The target is a CbtA family protein, the toxin of a toxin–antitoxin system in Enterobacteriaceae; the sequence used here may represent just one domain. The site spans several helices and their adjoining loops, mixing polar, charged and hydrophobic side chains. The binder is an antibody Fv. Nothing here is measured: all structures and all effects on binding are computed.

Target: MKKQPVSPNRTLSCCLSPADVWHTLLAYLLEKHYGLTLSDTPFSGKGAIQAYIDAGISLTEALNSIVEKYDLVRTDQGNV

Starting design: VH: QVQLKQSDAELVKPGASVKISCKASGYTSTTNIIHWVKQKPEQGLDWIGYILISNDKIKYNEKFKDKVTLTADKSSSTASMHLNSLTSEDSAVYFCKRGYNDVHYWGQGTTLTVSS VL: DILMTQSHKFMSTSVGDRVSITCKASQDVYSGLAWYQQKPGRSPKVLIYSASSRHTGVPDRFTGSGSGTDFTLTISNVQSEDLTDYFCQQLYSTPETFGVGTKLELK

In silico complex, binder last:
């Protein structure tokens, strides 16, 4: 919880929510390592990400679940 | 916007093979997953499998593993589903789909009729 | 495989009413559930994703709720164009299975 910004959204537009951070990291990791865009996974959209956060699922668990679900293979090893 | 355009309806005889295609248009070149779905009248929808275009990874629903072969051509942004040894049980509408959640696209469907 | 059960294949309603369509998963799918509307001869249209999130352009009268194994699509103030087929899909694990659908009919 933030220490008090009152009209909390007016001066803090630069602050990322937990879902924003997850979106950025999952998108980066999936594309970099697997050649998969986030929009082609169940984590497309911040609402889906927030539901996983609310369920207490870690980012690592979420990433691994996508890798396992789709039997993904690292592509950055062949990307020389 | 992105569109998935499927090949035309097919009328074929039992024992034949058929190819159903799904072409993405209005999309960036990094299209990665195409899912396939079968819909029989009054029996609902079955998930067939997917193909991950970037590395040709394929996963089949075990129910369809011996019936279906999925392929993709990155250069034309086209995924294809090949059905072999057709029987009347294969008569259905077949859809391709991409994306999840708020970024979600379905093809228009391809009707396959297997008739003697 | 995760079985998705829609207990009513048909439901009768009237324009202006509220109706709730249910979907039950045989295993926990968390919030990995989508609701679709399908009109005859058309492709499915996603209404709700992640159990409760409304897809862009879907009217507010469509509401999704539930998590885990029990899910509900509620249509308030039913319109004549809503008298068609609805089905759920779990997107948690492969095969990404569907419910058999519920057809809304005019009472």
């Amino acid at each position: 919880m933030k220490k008090q910004p009152v009209s909390p959204n007016r001066t803090l537009s630069c602050c990322l929510s937990p879902a924003d951070v997850w979106h950025t990291l999952l998108a980066y990791l999936l594309e970099k390592h697997y050649g998969l865009t986030l929009s082609d996974t169940p984590f497309s959209g911040k609402g889906a990400i927030q539901a996983y956060i609310d369920a207490g699922i870690s980012l690592t668990e979420a990433l691994n679940s996508i890798v396992e679900k789709y039997d993904l293979v690292r592509t950055d090893q062949g990307n020389v | 916007q992105v569109q998935l355009k499927q090949s035309d309806a097919e009328l074929v005889k039992p024992g034949a093979s058929v190819k159903i295609s799904c072409k993405a248009s209005g999309y960036t070149s990094t299209t990665n997953i195409i899912h396939w779905v079968k819909q029989k009248p009054e029996q609902g929808l079955d998930w067939i499998g997917y193909i991950l275009i970037s590395n040709d990874k394929i996963k089949y629903n075990e129910k369809f593993k011996d019936k279906v072969t999925l392929t993709a051509d990155k250069s034309s942004s086209t995924a294809s589903m090949h059905l072999n040894s057709l029987t009347s049980e294969d008569s259905a509408v077949y859809f391709c789909k991409r994306g999840y959640n708020d970024v979600h696209y379905w093809g228009q469907g391809t009707t396959l009729t297997v008739s003697s | 495989d995760i079985l998705m059960t829609q207990s009513h294949k048909f439901m009768s309603t009237s324009v202006g009413d509220r109706v709730s369509i249910t979907c039950k998963a045989s295993q926990d799918v968390y919030s990995g559930l989508a609701w679709y509307q399908q009109k005859p001869g058309r492709s499915p249209k996603v209404l709700i994703y992640s159990a409760s999130s409304r897809h862009t352009g879907v009217p507010d009268r469509f509401t999704g709720s539930g998590s885990g194994t029990d899910f509900t699509l509620t249509i308030s103030n039913v319109q004549s164009e809503d008298l068609t087929d609805y089905f759920c899909q779990q997107l948690y694990s492969t095969p990404e299975t569907f419910g058999v659908g519920t057809k809304l009919e005019l009472k």

Heavy- and light-chain residues carry the prefixes H: and L:, and target residues carry none. Numbering runs sequentially along each chain.

At the start, H:Arg98 forms a salt bridge with Asp40, and L:Glu96 forms another with Lys69. H:Tyr100 lies along Asp40, Thr41 and Pro42, while H:Ile33 and H:Tyr50 meet Tyr70. Each candidate is built from the best design so far and compared with it.

Our calculations indicate that L:Ser31→Ile strongly favors complex formation. The serine, in CDR-L1, has no stable contact, whereas isoleucine rests against Ala51 and Tyr52. Covering this nonpolar helical surface plausibly supplies the gain, although the whole pose also moves. The CDR-H1 backbone picks up hydrogen bonds to Thr37, Ser39 and Asp40, while CDR-H2 loses its bonds to Gly35 and Tyr70. The substitution is carried forward.

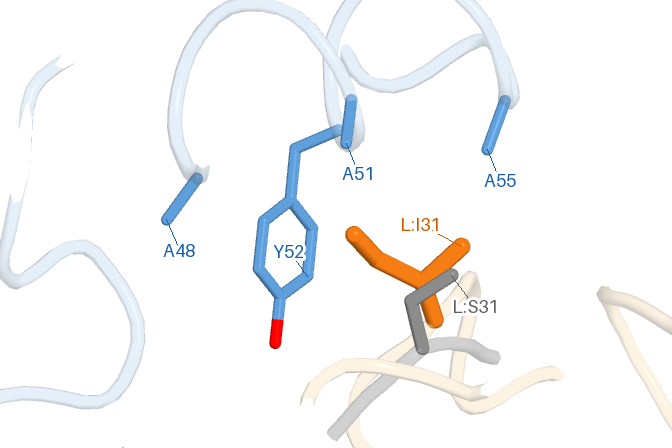
L:Ser31→Ile beside Ala48, Ala51, Tyr52 and Ala55, with the old side chain gray, the new one orange and target residues blue. These views use one predicted model apiece and draw its polar contacts as dashes; only those that persist from model to model count as bonds in the text.

If H:Gly99→Tyr/L:Gly32→Ile is made, binding is predicted to be better. H:Gly99, by now without a lasting contact, gives way to a ring in CDR-H3 that covers Thr41 and Pro42. L:Ile32 exchanges the glycine's backbone hydrogen bond to Tyr52 for packing against Pro42, Phe43 and Ala48. The pose shifts again, restoring the H:Arg98–Asp40 salt bridge. Both side chains appear to fill space around Pro42, but their contributions cannot be separated. Both are kept.

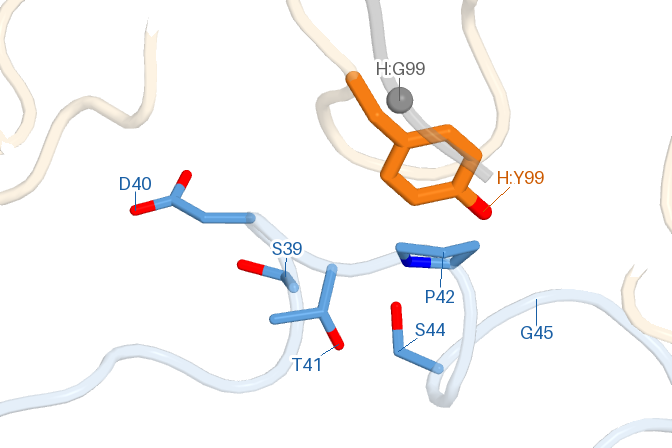
H:Gly99→Tyr with Ser39, Asp40, Thr41, Pro42, Ser44 and Gly45.

Should H:Leu52→Asp be adopted, the target is expected to be held more weakly. This CDR-H2 leucine only grazes Leu36, and aspartate makes no persistent contact. H:Ile33 also leaves Asp40, and H:Tyr100 leaves Ser39. A carboxylate is costly to shield from water and finds no partner here, which may explain why so marginal a position matters. Leucine stays.

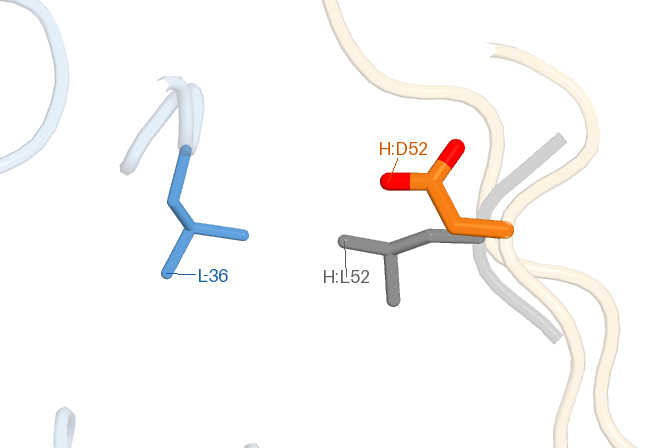
H:Leu52→Asp near Leu36.

All told, the H:Ile33→Pro variant binds more weakly in the model. Isoleucine in CDR-H1 spans Asp40 and Tyr70, but proline reaches only Tyr70, and the H:Arg98–Asp40 salt bridge disappears. The shorter, backbone-constraining residue probably disturbs the arrangement around Asp40, despite a new contact there from H:Asn32. It is not retained.

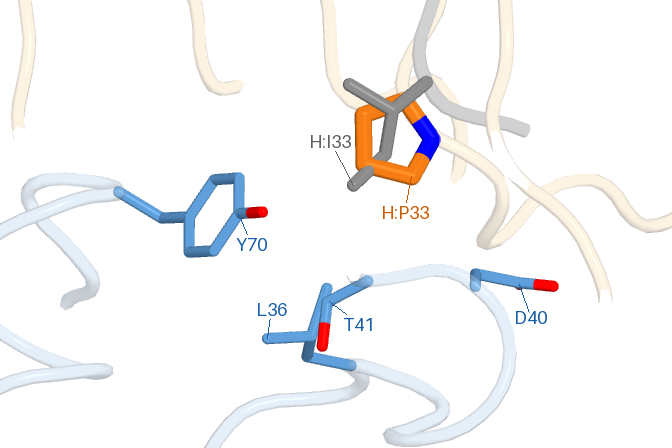
H:Ile33→Pro with Leu36, Asp40, Thr41 and Tyr70.

The calculations indicate that H:Tyr99→Pro/H:Tyr100→Asn/L:Ile31→Asp strongly disfavors complex formation. H:Pro99 meets Asp40 instead of Thr41 and Pro42. H:Asn100 gives up the tyrosine's packing against Ser39 and Asp40 and merely brushes Thr41. L:Asp31 keeps Ala51 but loses Gly47 and Ala48. The backbone hydrogen bond between H:Asn101 and Ser39 also goes. Reduced surface coverage is a likely cause, though no single substitution can be blamed, and the set is dropped.

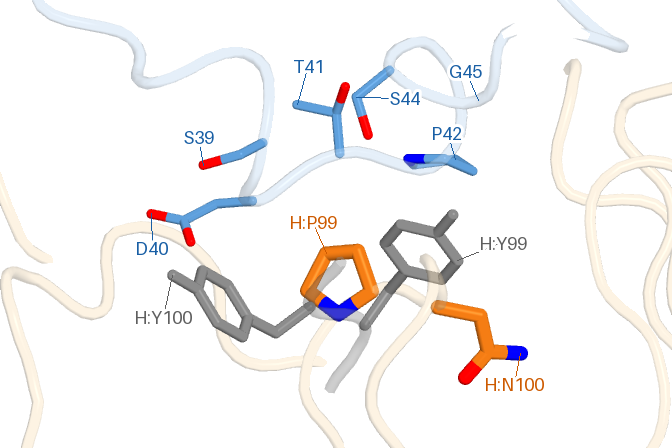
H:Tyr99→Pro/H:Tyr100→Asn with Ser39, Asp40, Thr41, Pro42, Ser44 and Gly45.

If L:Thr94→Arg is made, predicted binding is much poorer. The CDR-L3 threonine sits against Lys69; arginine instead contacts and hydrogen-bonds to Tyr70. The backbone bond to Lys69 passes from L:Leu91 to L:Tyr92, and farther off, L:Ile31 loses Ala51 and L:Ser50 loses its bond to Lys46. A long cation beside a lysine may unsettle the light chain through both bulk and repulsion. Threonine stays.

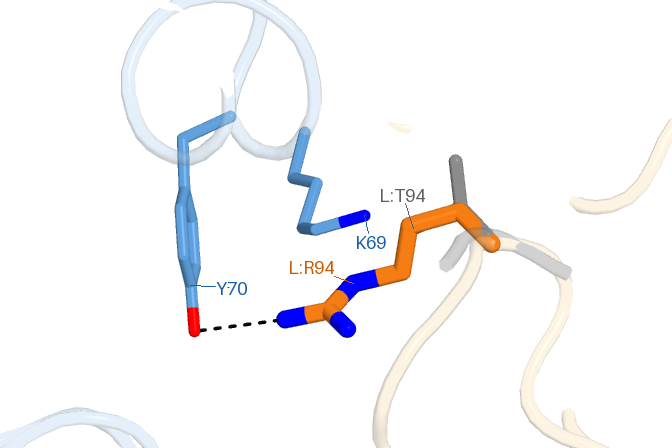
L:Thr94→Arg with Lys69 and Tyr70.

Should H:Tyr50→Phe be adopted, the target is expected to be held about equally tightly. Removing the hydroxyl removes a hydrogen bond to the Tyr70 backbone, but the ring still lies against that residue. Nearby, H:Lys57 takes over the Asp71 salt bridge from H:Lys59. The hydroxyl appears dispensable, and the best design so far is unchanged.

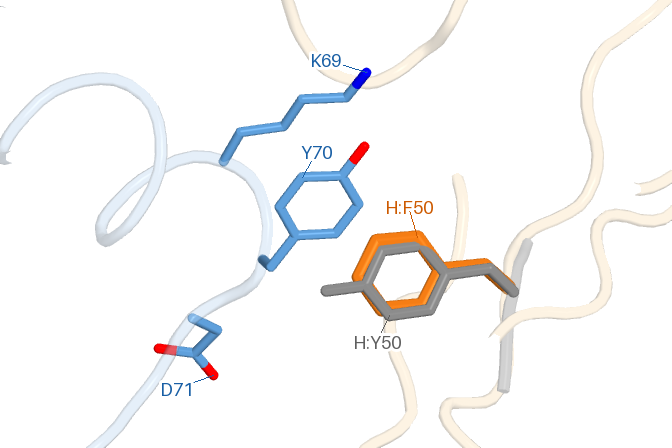
H:Tyr50→Phe with Lys69, Tyr70 and Asp71.

All told, the H:Thr30→Ala/H:Tyr50→Leu/H:Leu52→Ile variant is predicted to bind more strongly. Neither residue at H:30 has a stable target contact. H:Leu50 preserves packing against Tyr70 without the hydrogen bond, and H:Ile52 lightly touches Tyr70 and Leu72 as well as Leu36. New hydrogen bonds join H:Ser29 to Asp40, H:Thr31 to the Thr37 backbone and H:Lys59 to the Lys69 backbone. The aliphatic pair may let neighboring residues settle more closely, but the gain belongs to the whole set, which is carried forward.

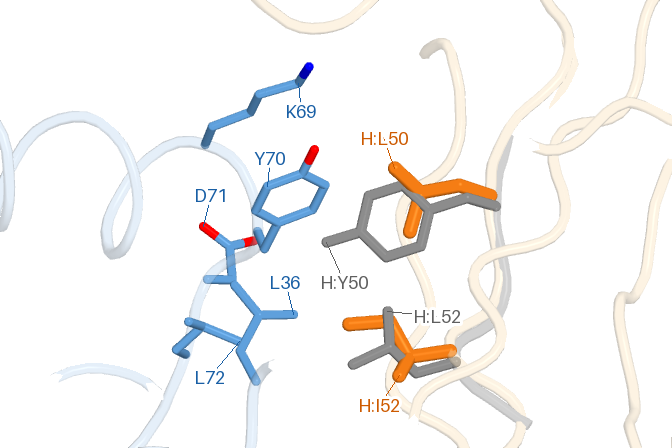
H:Tyr50→Leu/H:Leu52→Ile with Leu36, Lys69, Tyr70, Asp71 and Leu72.

Our calculations indicate that H:Lys57→His is roughly neutral toward complex formation. Like the lysine, this CDR-H2 histidine rests against Asp71 and hydrogen-bonds to its backbone. It adds a bond to the Tyr70 backbone, while H:Lys59 loses its packing there. Either polar side chain seems to serve, and lysine remains.

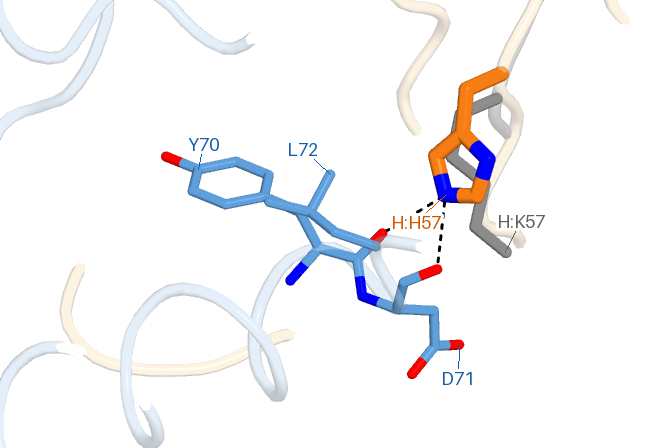
H:Lys57→His with Tyr70, Asp71 and Leu72.

If L:Tyr30→Phe is made, binding is likely to be comparable, according to the model. Both rings cover Tyr52, Ala55 and Ile57, and phenylalanine also reaches Ala51. Elsewhere, H:Thr31 loses its bond to Gly35. The ring, rather than its hydroxyl, appears to do the work on this hydrophobic patch. Tyrosine stays.

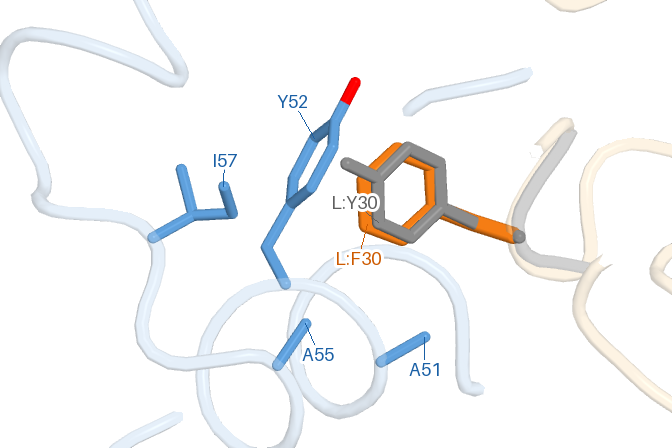
L:Tyr30→Phe with Ala51, Tyr52, Ala55 and Ile57.

Should H:Ile52→Asp/L:Tyr30→Arg/L:Ile31→Val be adopted, the modelled hold on the target is weaker. H:Asp52 again has no lasting contact. L:Arg30 retains Tyr52 and Ile57 but not Ala55, and the shorter L:Val31 no longer reaches Gly47. Since aspartate at H:52 is unfavorable alone, the light-chain substitutions need not account for the decline. None is kept.

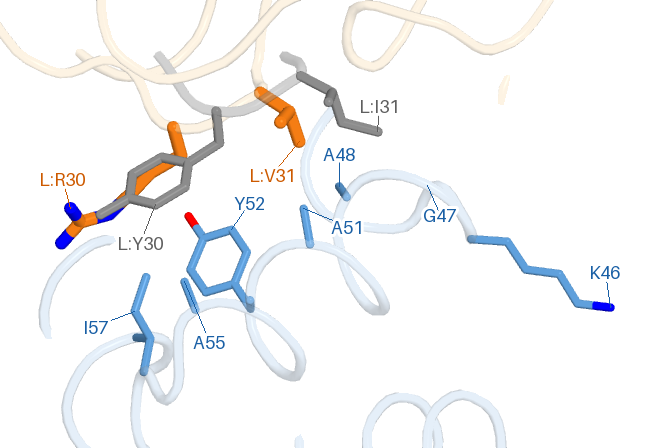
L:Tyr30→Arg/L:Ile31→Val with Lys46, Gly47, Ala48, Ala51, Tyr52, Ala55 and Ile57.

All told, the H:Leu50→Ile/L:Thr94→Pro variant is computed to bind more weakly. The new residues keep their predecessors' partners, Tyr70 and Lys69 respectively, so direct contacts do not explain the result. Around them, H:Ile33 leaves Tyr70, and both H:Lys59 and L:Leu91 lose hydrogen bonds to Lys69. Altered branching or a stiffer CDR-L3 could be responsible. The pair is dropped.

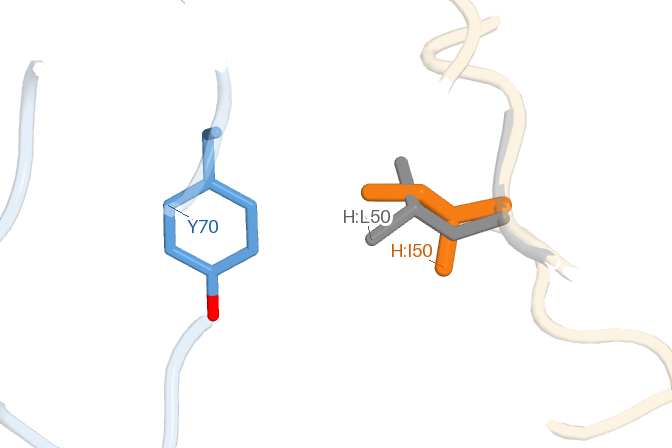
H:Leu50→Ile against Tyr70.

The calculations indicate that L:Ser93→Asn makes little difference to complex formation. Both small polar residues only skim Lys69, and the other contacts persist. This CDR-L3 position seems peripheral, and serine remains.

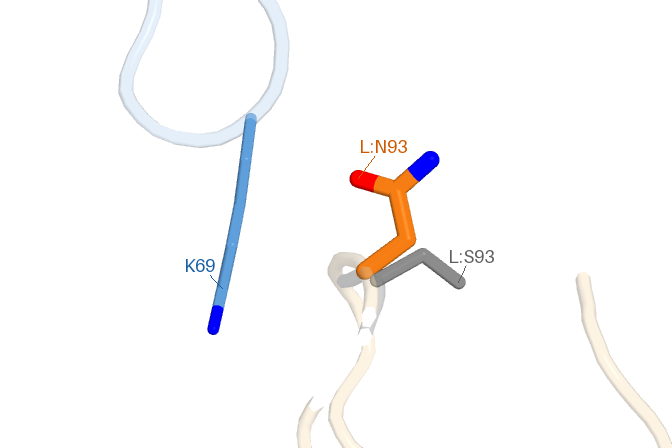
L:Ser93→Asn near Lys69.

If H:Lys59→Gly/L:Leu91→Phe is made, binding is expected to be poorer. Glycine forfeits the lysine's salt bridge with Asp71, its hydrogen bond to the Lys69 backbone and its packing against Tyr70 and Asp71. L:Phe91 preserves the leucine's Pro42 contact and backbone bond to Lys69, although neighboring L:Tyr92 loses Phe43. New CDR-H3 bonds to Ser39 and Ser44 evidently do not compensate. The missing lysine is the more obvious suspect, but it is not tested alone. Neither substitution is retained.

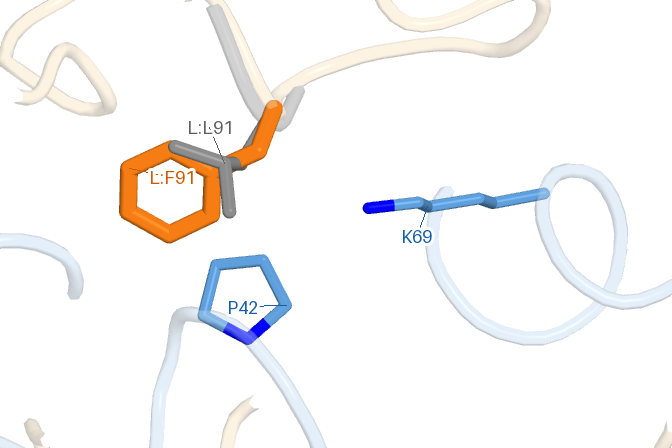
L:Leu91→Phe with Pro42 and Lys69.

Should H:Leu50→Tyr/H:Tyr100→Asp/L:Tyr30→Phe be adopted, the target is predicted to be held far more weakly. H:Tyr50 regains its bond to the Tyr70 backbone, but H:Lys59 loses its bond to Lys69 and its packing against Tyr70 and Asp71. H:Asp100 leaves Asp40 and scarcely reaches Ser39. L:Phe30 covers the same patch as when it was neutral alone, which points to the heavy chain. Replacing a ring with a carboxylate near Asp40 is a plausible cause, perhaps compounded by the reversal at H:50. The set is dropped.

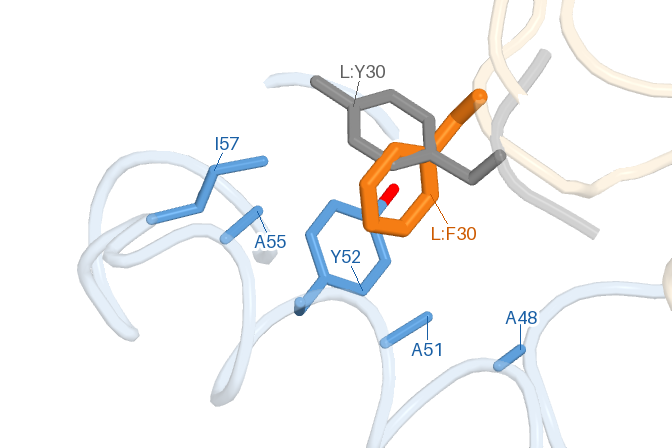
L:Tyr30→Phe with Ala48, Ala51, Tyr52, Ala55 and Ile57.

All told, the H:Asn101→Gly/L:Tyr30→Lys/L:Ile32→Ala variant shows weaker predicted binding. H:Gly101 keeps the backbone bond to Ser39 and adds one to Ser44. L:Lys30, however, retains only Ile57, losing Tyr52 and Ala55, while L:Ala32 gives up Pro42 and Ala48 for a glancing contact with Phe43. Thinner hydrophobic coverage by CDR-L1 is the likeliest explanation. None of these is kept.

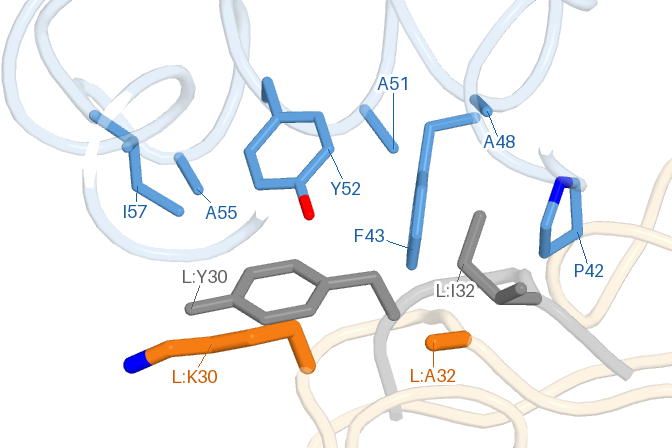
L:Tyr30→Lys/L:Ile32→Ala with Pro42, Phe43, Ala48, Ala51, Tyr52, Ala55 and Ile57.

Our calculations indicate that H:Ser29→Thr/H:Ile52→Asp/H:Arg98→Ala strongly disfavors complex formation. None of the new residues holds a stable contact. Asp40 loses both its hydrogen bond from H:Ser29 and its salt bridge with H:Arg98, and the light touches of H:Ile52 vanish. The pose shifts, breaking the bonds from H:Thr31 to Gly35 and Thr37. Depriving Asp40 of its partners probably adds to the known penalty of H:Asp52. The set is not adopted.

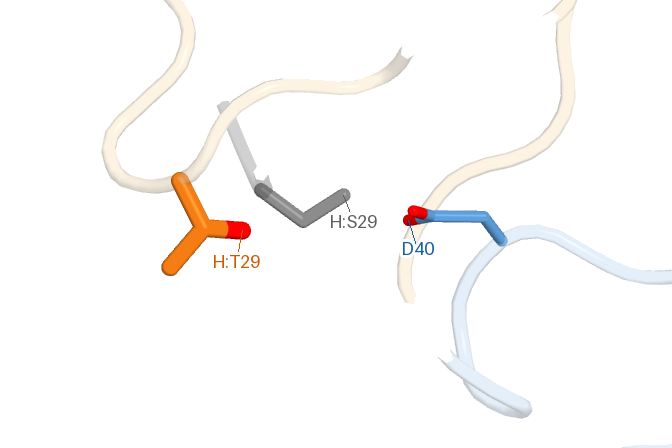
H:Ser29→Thr near Asp40.

The best design overall carries H:Thr30→Ala/H:Tyr50→Leu/H:Leu52→Ile/H:Gly99→Tyr/L:Ser31→Ile/L:Gly32→Ile. It is predicted to bind far better than the starting design, with a confidently modelled interface.

Final design: VH: QVQLKQSDAELVKPGASVKISCKASGYTSATNIIHWVKQKPEQGLDWIGLIIISNDKIKYNEKFKDKVTLTADKSSSTASMHLNSLTSEDSAVYFCKRYYNDVHYWGQGTTLTVSS VL: DILMTQSHKFMSTSVGDRVSITCKASQDVYIILAWYQQKPGRSPKVLIYSASSRHTGVPDRFTGSGSGTDFTLTISNVQSEDLTDYFCQQLYSTPETFGVGTKLELK

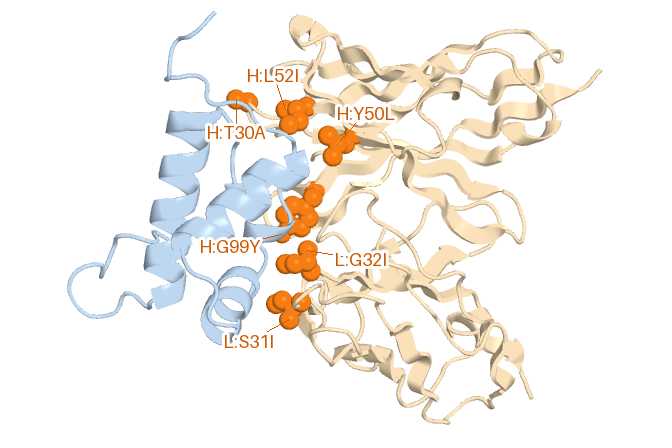
The final complex, with the target pale blue, the binder pale orange and side chains that differ from the start shown as orange spheres.

The predictions favor hydrophobic coverage of the target from Pro42 to Ile57: an aromatic ring at L:30, isoleucines at L:31 and L:32, and tyrosine at H:99. Of these, L:Ile31 has the clearest individual support. Around Asp40, they favor keeping H:Arg98 as the countercharge, H:Ser29 and H:Thr31 for hydrogen bonds, and H:Ile33 and H:Tyr100 for packing. The stretch from Lys69 to Leu72 is best served by nonpolar H:Leu50 and H:Ile52, with H:Lys59 facing Asp71 and L:Thr94 and L:Glu96 beside Lys69.

The modelled interface tolerates conservative polar changes at H:57 and L:93, and the loss of a tyrosine hydroxyl at H:50 or L:30. The clearest things to avoid are aspartate at H:52, proline at H:33 and arginine at L:94. On evidence from combined substitutions only, the predictions also argue against charged or smaller residues at L:30 through L:32, small polar residues at H:100, and removing the basic side chains at H:59 and H:98.